Side-chain swaps in a minibinder against a Streptococcus SMI1/KNR4 family protein

Target sequence: MSKKFNNRTFRKIEEIYSVYLPDEFKKVYGNMEELPENWYDWSDFSPQNVKVLSNYIQVIKENITEDIEYVDWSDNWGEAPSNLELTKGEILSCLMNSPTLLPIFGHRYIASCNTPISPVFSIVGSDIIYYSKSLTDYFHGITVSRETNLSNLPQIPFWSDIAQ

Starting binder: MELSRRGRRILRQVRREFREERRELRFEARPELDRKEAEFFREYADGYTAQELFRMWFERRYEFRNAFLRPFRERMREAIRELRRRLLAA

Folding the sequences together gives this model.
């Protein structure tokens, strides 16, 4: 049985969705014998699946936008604007310019950016959590512990600034 | 109206404390949320694609998670609003 995920598949994903696949995505997907149950099938290029995955990519930022008042100004961004409406506007701007997220399973995502390790975020509306330190850990069912210092985890622009 | 530099520092510190409290609440809720997710996928696995299941779960999970966190969010929002009001009056 040939592998579902090879370099041709990865290039096609990047072209169709206009995303960058980090090395850990390629490592995990390229080495799996079969797609885990209920994981999104990034190798299914049918128009239906492309529409579904494209929509899920888009909806992440839309859901946060609806809850923008619950997104806290990060200590990493310097001094917050003095005005509440200016603060929301700046956060929305940062969100719109942030790395695209790639859905893995359910509401778990990794960033579409060039990083050595891809932390897995859990995102529901404006509720953003470090779920696993890496996609490899996630594949093996390993999650971030209560005692973990979040500043020691791999950092993704914007997303790591607001993750809990 | 604008907060002083000292007022902004105080507000940032209190927000940080609320973020830490929210993180603890999430760790308390995580096992039940994960159980509900597994239960949902087990119940509906037959007859639906993975994408259909995630869309269906996405809608339910949003409601479930928000119901758990809503009292905290409302308390935090009111506390921050009141603190800001007091800092502006000082």
């Amino acid at each position: 049985m040939s592998k579902k995920f090879n370099n041709r598949t990865f290039r096609k994903i990047e072209e169709i969705y206009s995303v960058y696949l980090p090395d850990e995505f390629k490592k995990v997907y390229g080495n799996m014998e079969e797609l885990p149950e209920n994981w999104y099938d990034w190798s299914d290029f049918s128009p239906q699946n492309v529409k579904v995955l494209s929509n899920y990519i888009q909806v992440i930022k839309e859901n946060i936008t609806e809850d923008i008042e619950y997104v806290d100004w990060s200590d990493n961004w310097g001094e917050a604007p003095s005005n509440l409406e200016l603060t929301k506007g700046e956060i929305l701007s940062c969100l719109m310019n942030s790395p695209t997220l790639l859905p893995i399973f359910g509401h778990r995502y990794i960033a579409s950016c060039n990083t050595p390790i891809s932390p897995v975020f859990s995102i529901v509306g404006s509720d953003i959590i470090y779920y696993s330190k890496s996609l490899t850990d996630y594949f093996h069912g390993i999650t971030v512990s209560r005692e973990t210092n979040l500043s020691n985890l791999p950092q993704i622009p914007f997303w790591s600034d607001i993750a809990q | 109206m604008e907060l002083s530099r000292r007022g902004r520092r105080i507000l940032r510190q209190v927000r940080r404390e609320f973020r830490e409290e929210r993180r603890e609440l999430r760790f308390e809720a995580r096992p039940e949320l994960d159980r509900k997710e597994a239960e949902f996928f087990r119940e509906y696995a037959d007859g639906y694609t993975a994408q259909e299941l995630f869309r269906m779960w996405f809608e339910r999970r949003y409601e479930f998670r928000n119901a758990f966190l809503r009292p905290f969010r409302e308390r935090m929002r009111e506390a921050i609003r009141e603190l800001r009001r007091r800092l502006l009056a000082a």

Every structure and binding effect described here is predicted by computer, not measured.

Would R22T+A50H strengthen the binder's grip? Binder Arg22 forms a salt bridge with target Asp72, and binder Ala50 rests against target Asn38.

Result: No, predicted binding stays roughly where it was, and the starting design remains the current lead. Thr22 loses the bridge and His50 still meets Asn38, suggesting that this bridge is dispensable.

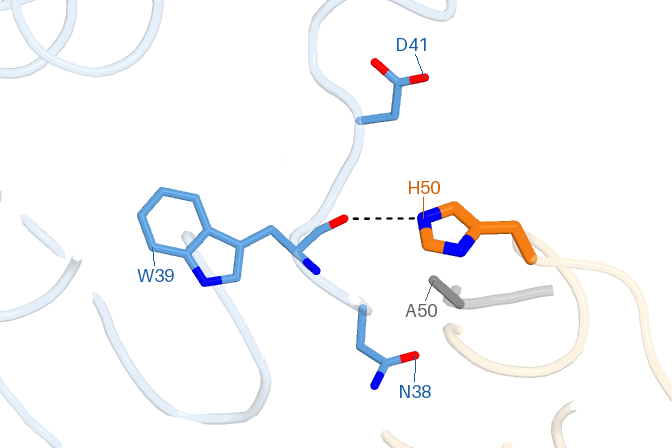
A50H beside target Asn38 and Trp39, with the old side chain gray, the new one orange and target residues blue. Each close-up shows one of several predicted models, with close polar atoms joined by dashes; a bond that most other predictions lack is treated as absent in the text.

Is F54L+R77V tolerated without loss of affinity? Binder Phe54 lies against target Tyr40 and Gly106, while binder Arg77 grazes target Glu69 and Tyr70.

Result: Yes, predicted affinity is about unchanged, and neither swap is kept. Leu54 meets target Tyr40 and Phe105, and Val77 leans on Tyr70, so smaller hydrophobic side chains may suffice here.

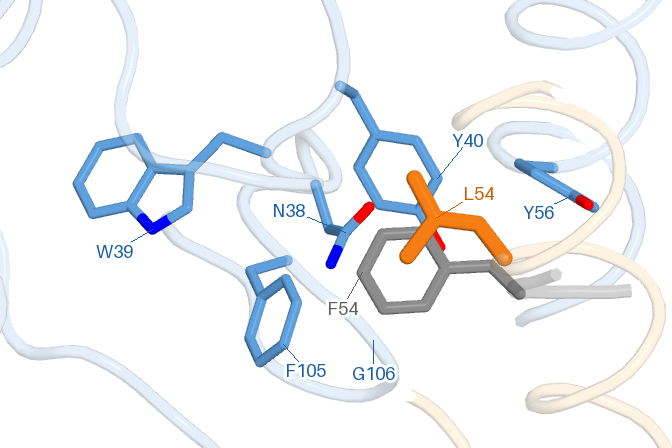
F54L near target Tyr40, Phe105 and Gly106.

In what direction, if any, would F58Y+R70G move binding? In the binder's second helix, Phe58 brushes target Asn63 and Tyr109, and Arg70 has no steady partner.

Result: Upward, by prediction, and this variant becomes the current lead. Tyr58 settles against target Val124, while Gly70 makes no lasting contact. The added packing may explain the gain, though neither swap is tested alone.

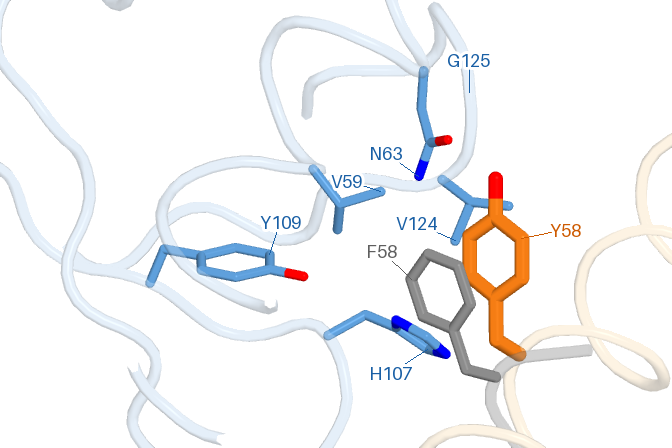
F58Y among target Asn63, Tyr109 and Val124.

How would R61V change the interaction? Binder Arg61 lies against target His107 and Val124.

Result: It is predicted to strengthen it, and the swap is kept. Val61 holds both contacts, and binder Arg65 gains a hydrogen bond to the backbone of target Val124. A compact hydrophobic residue probably suits this patch better than a long, charged one.

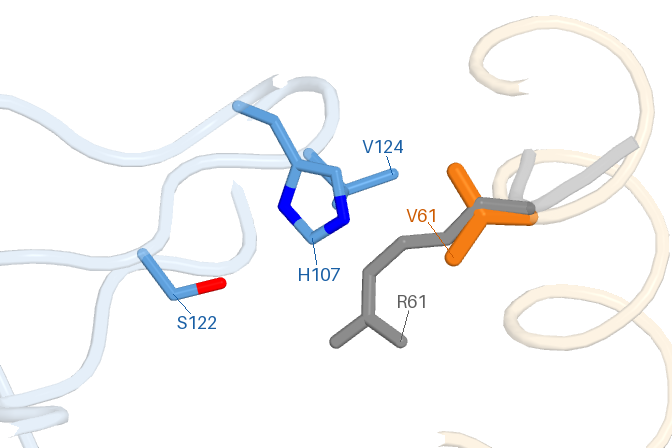
R61V beside target His107 and Val124.

Would R23Q+Y58A tighten the grip? Binder Arg23 hydrogen-bonds to the target backbone at Arg146 and Thr148 and touches Leu150. Binder Tyr58 meets target Val124 and now bonds to the Gly125 backbone.

Result: No, the predicted grip is far weaker, and the current lead stands. Gln23 only skims Leu150, Ala58 loses contact, and binder Trp57 loses its hydrogen bond to target His107. Shortening side chains on both helices probably removes anchors, though their shares are unknown.

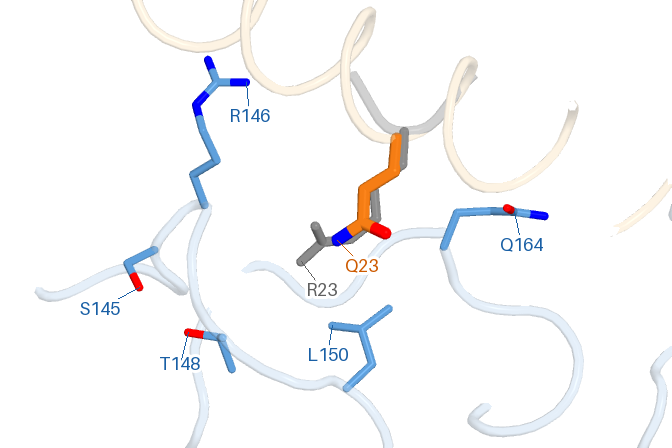
R23Q near target Arg146, Thr148 and Leu150.

Is R55D tolerated without loss of affinity? Binder Arg55 only grazes target Tyr56.

Result: Yes, with computed affinity about the same, so the swap is left behind. Asp55 gains a hydrogen bond to Tyr56, perhaps offset by binder Val61 losing touch with target His107.

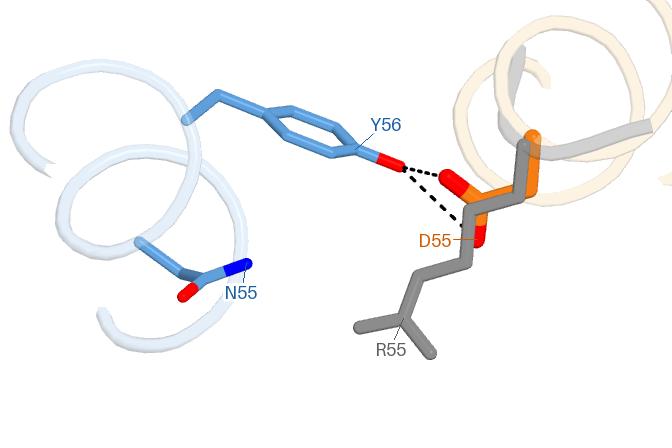
R55D beside target Asn55 and Tyr56.

Which way, if any, would R22N+R23D move binding? Binder Arg22 pairs with target Asp72, and binder Arg23 holds the target backbone at Arg146 and Thr148.

Result: Downward in the prediction, and both swaps are dropped. Asn22 hydrogen-bonds to target Gln164, which Asp23 scarcely reaches. Since an earlier variant tolerates losing Arg22, the likelier cause is Asp23, whose short, acidic side chain cannot donate arginine's hydrogen bonds.

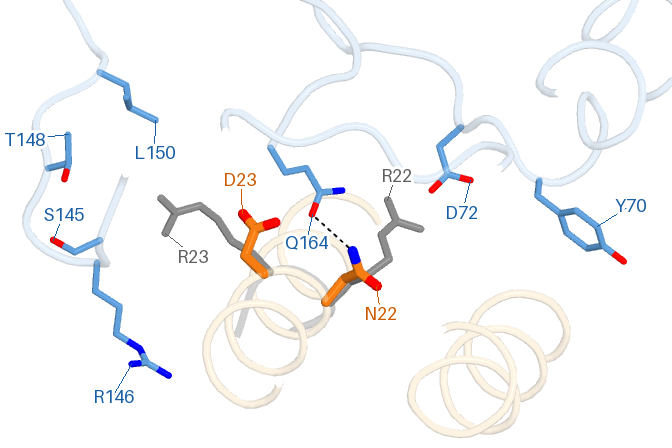
R22N+R23D near target Asp72, Arg146 and Gln164.

How would F27Q+E37Y change the interaction? Binder Phe27 covers the target loop at Val144, Ser145 and Arg146, and binder Glu37 forms a salt bridge with target Arg108.

Result: It is predicted to weaken it greatly, so the current lead stays. Gln27 retains only Arg146, and Tyr37 trades the bridge for contact with target Phe105. Binder Glu24 and Asp34 also lose their links to target Arg146 and Tyr131, respectively. These combined polar losses may explain the drop.

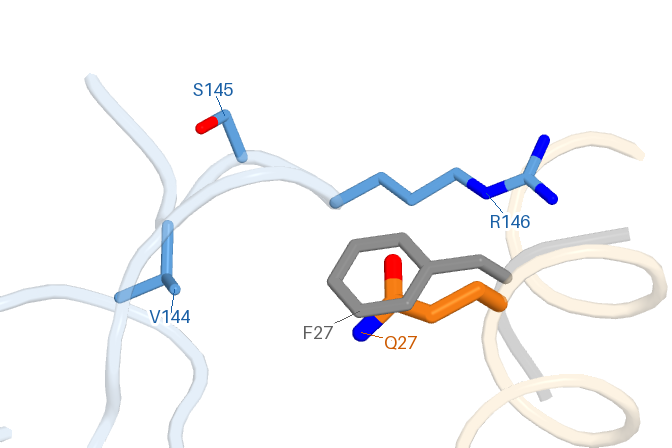
F27Q beside target Val144, Ser145 and Arg146.

Would R8Q+R65K strengthen the grip? Binder Arg8 forms a salt bridge with target Glu79. Binder Arg65 forms one with target Asp67, touches Val124 and Asp127, and bonds to the Val124 backbone.

Result: Yes, modelled binding strengthens, and both swaps carry forward. Gln8 still touches Glu79, while Lys65 stays against Val124 and bridges to Asp127 instead of Asp67. Lysine may fit that acidic partner better, but either swap could be responsible.

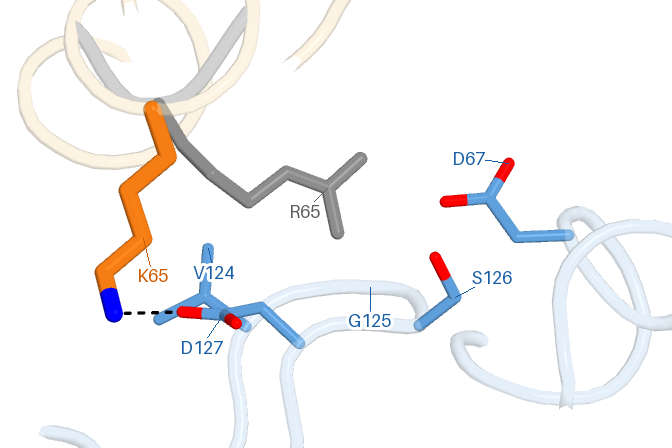
R65K among target Asp67, Val124 and Asp127.

Is R26N+A50L tolerated without loss of affinity? Binder Arg26 pairs with target Asp127 and touches Ile129 and Gln164, while binder Ala50 meets target Asn38.

Result: Yes, and predicted affinity even improves, making this the current lead. Asn26 hydrogen-bonds to Asp127, and Leu50 spans target Asn38 and Tyr40. Nearby, binder Phe54 shifts toward target Asn38 and Phe105. Fuller packing plausibly helps, although the two swaps are not separated.

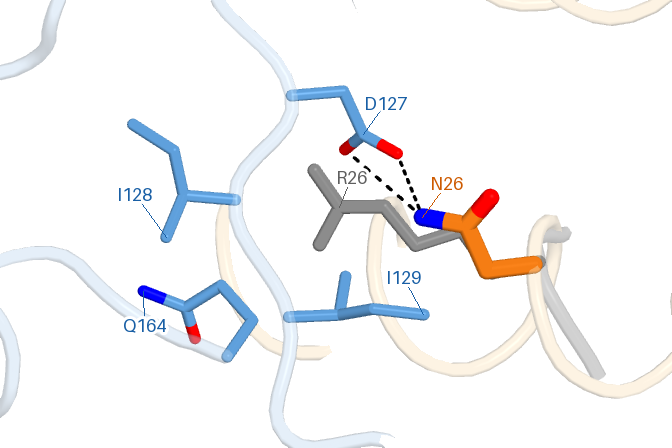
R26N near target Asp127, Ile129 and Gln164.

In what direction, if any, would F41Y+Q51S move binding? Binder Phe41 sits against target Phe105, and binder Gln51 against target Val52.

Result: Predicted binding stays put, as does the current lead. Tyr41 adds contact with target Asn38, and Ser51 a hydrogen bond to target Tyr56. Binder Phe54, however, leaves target Asn38, Tyr40 and Phe105 for Tyr56 and His107, possibly cancelling any gain.

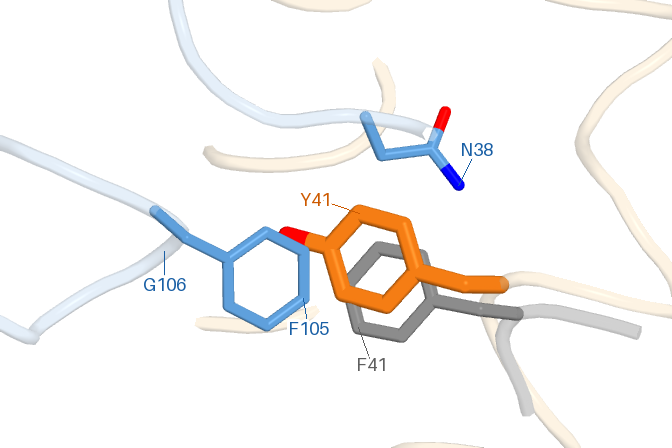
F41Y beside target Asn38 and Phe105.

How would F41Y alone change the interaction? It adds a hydroxyl to the binder ring resting on target Phe105.

Result: By prediction, it likely wouldn't change it, and the swap is not kept. Tyr41 again reaches target Asn38 and binder Phe54 again shifts, so that rearrangement does not need Q51S and looks like an even trade.

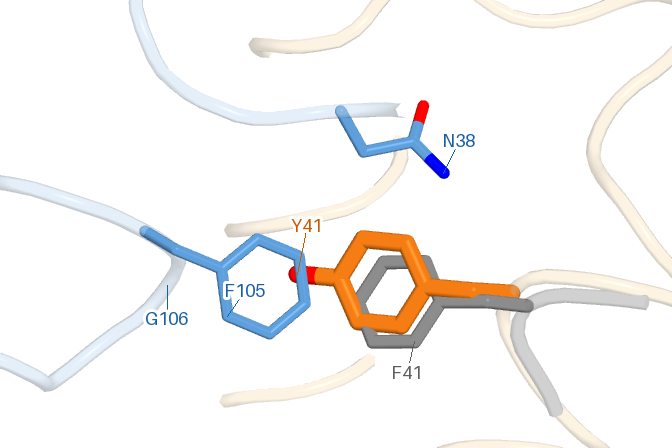
F41Y near target Asn38, Phe105 and Gly106.

Would Q51S+F72Y strengthen the grip? Binder Gln51 touches target Val52, while binder Phe72 has no steady target partner.

Result: No, expected binding stays about level, and the current lead remains. Ser51 exchanges Val52 for a hydrogen bond to target Tyr56, and Tyr72 merely brushes target Asp72. New polar contacts may gain little because they replace bonds to water.

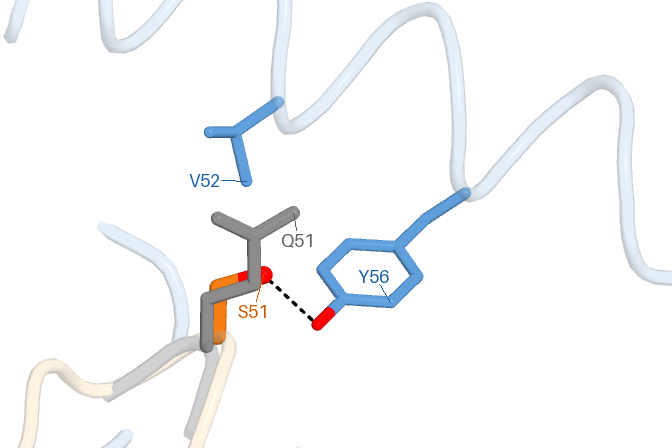
Q51S beside target Val52 and Tyr56.

Is F27Q+F41Y tolerated without loss of affinity? Binder Phe27 lies along target Val144 to Arg146, and binder Phe41 against target Phe105.

Result: Yes, predicted affinity is roughly unchanged, and neither swap is adopted. Gln27 keeps only Arg146, while Tyr41 adds target Asn38. Since F41Y alone is neutral, glutamine seems acceptable at position 27. That points toward E37Y, or the combination, in the earlier large loss, although the current lead has changed since.

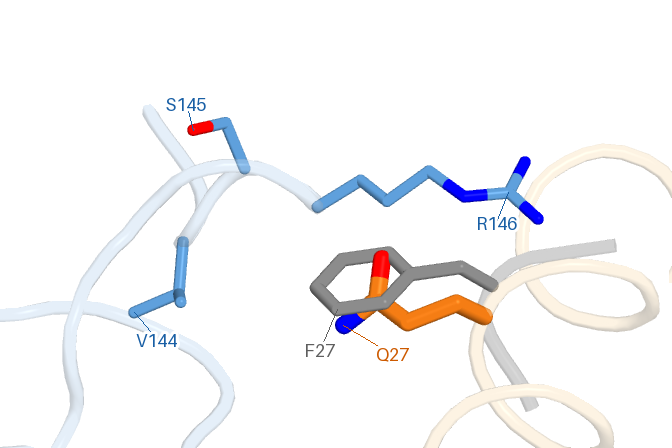
F27Q against target Val144, Ser145 and Arg146.

Which way, if any, would F27I+D34S move binding? Binder Phe27 covers that same target loop, and binder Asp34 hydrogen-bonds to target Tyr131.

Result: Sharply downward, by prediction, and the variant is set aside. It cannot be placed reliably on the target, so contacts cannot explain the drop. Serine may be too short to reach Tyr131, or branched isoleucine may fit poorly, but both ideas are conjecture.

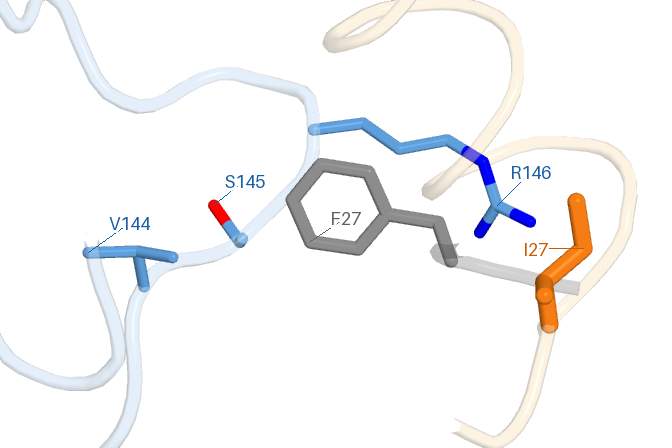
F27I, with the variant laid onto the current lead's pose, beside target Val144, Ser145 and Arg146.

The best design overall carries R8Q+R26N+A50L+F58Y+R61V+R65K+R70G. It is predicted to bind far better than the start, with a confidently modelled interface.

Final binder: MELSRRGQRILRQVRREFREERRELNFEARPELDRKEAEFFREYADGYTLQELFRMWYERVYEFKNAFLGPFRERMREAIRELRRRLLAA

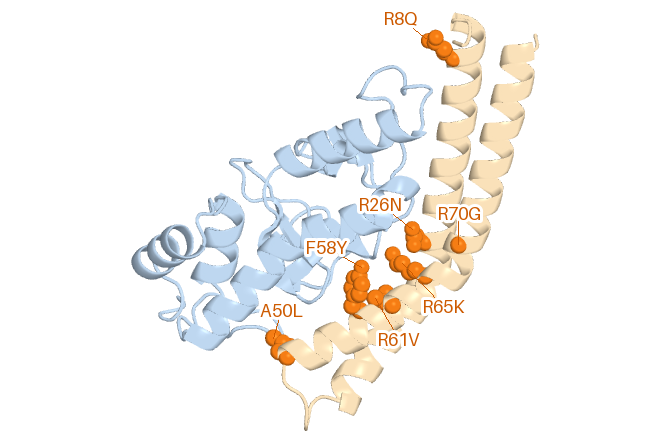
The final complex, with the target pale blue, the binder pale orange and side chains that differ from the start as orange spheres.

What does this target want from a binder? On the second helix, the predictions favor hydrophobic and aromatic side chains. Binder Tyr58, Val61 and Tyr62 gather around target Val124, while binder Leu50 and Phe54 cover target Asn38 and Tyr40. Target Asp127 takes a positive partner in binder Lys65 and a neutral hydrogen-bond donor in binder Asn26.

On the first helix, they favor matched polar groups: binder Arg16 and Arg19 for target Asp75, binder Arg23 for the backbone around target Arg146, and acidic binder Glu24, Asp34 and Glu37 for target Arg146, Tyr131 and Arg108, respectively. Binder positions 22, 41, 51 and 55 look permissive, and extra hydrogen bonds there bring no clear predicted gain.

The predictions argue against variants that shorten binder Arg23, strip the ring from Tyr58, or remove the acid at Asp34 or Glu37, though each warning rests on paired swaps. At binder position 27, phenylalanine and glutamine can both serve, while isoleucine remains suspect.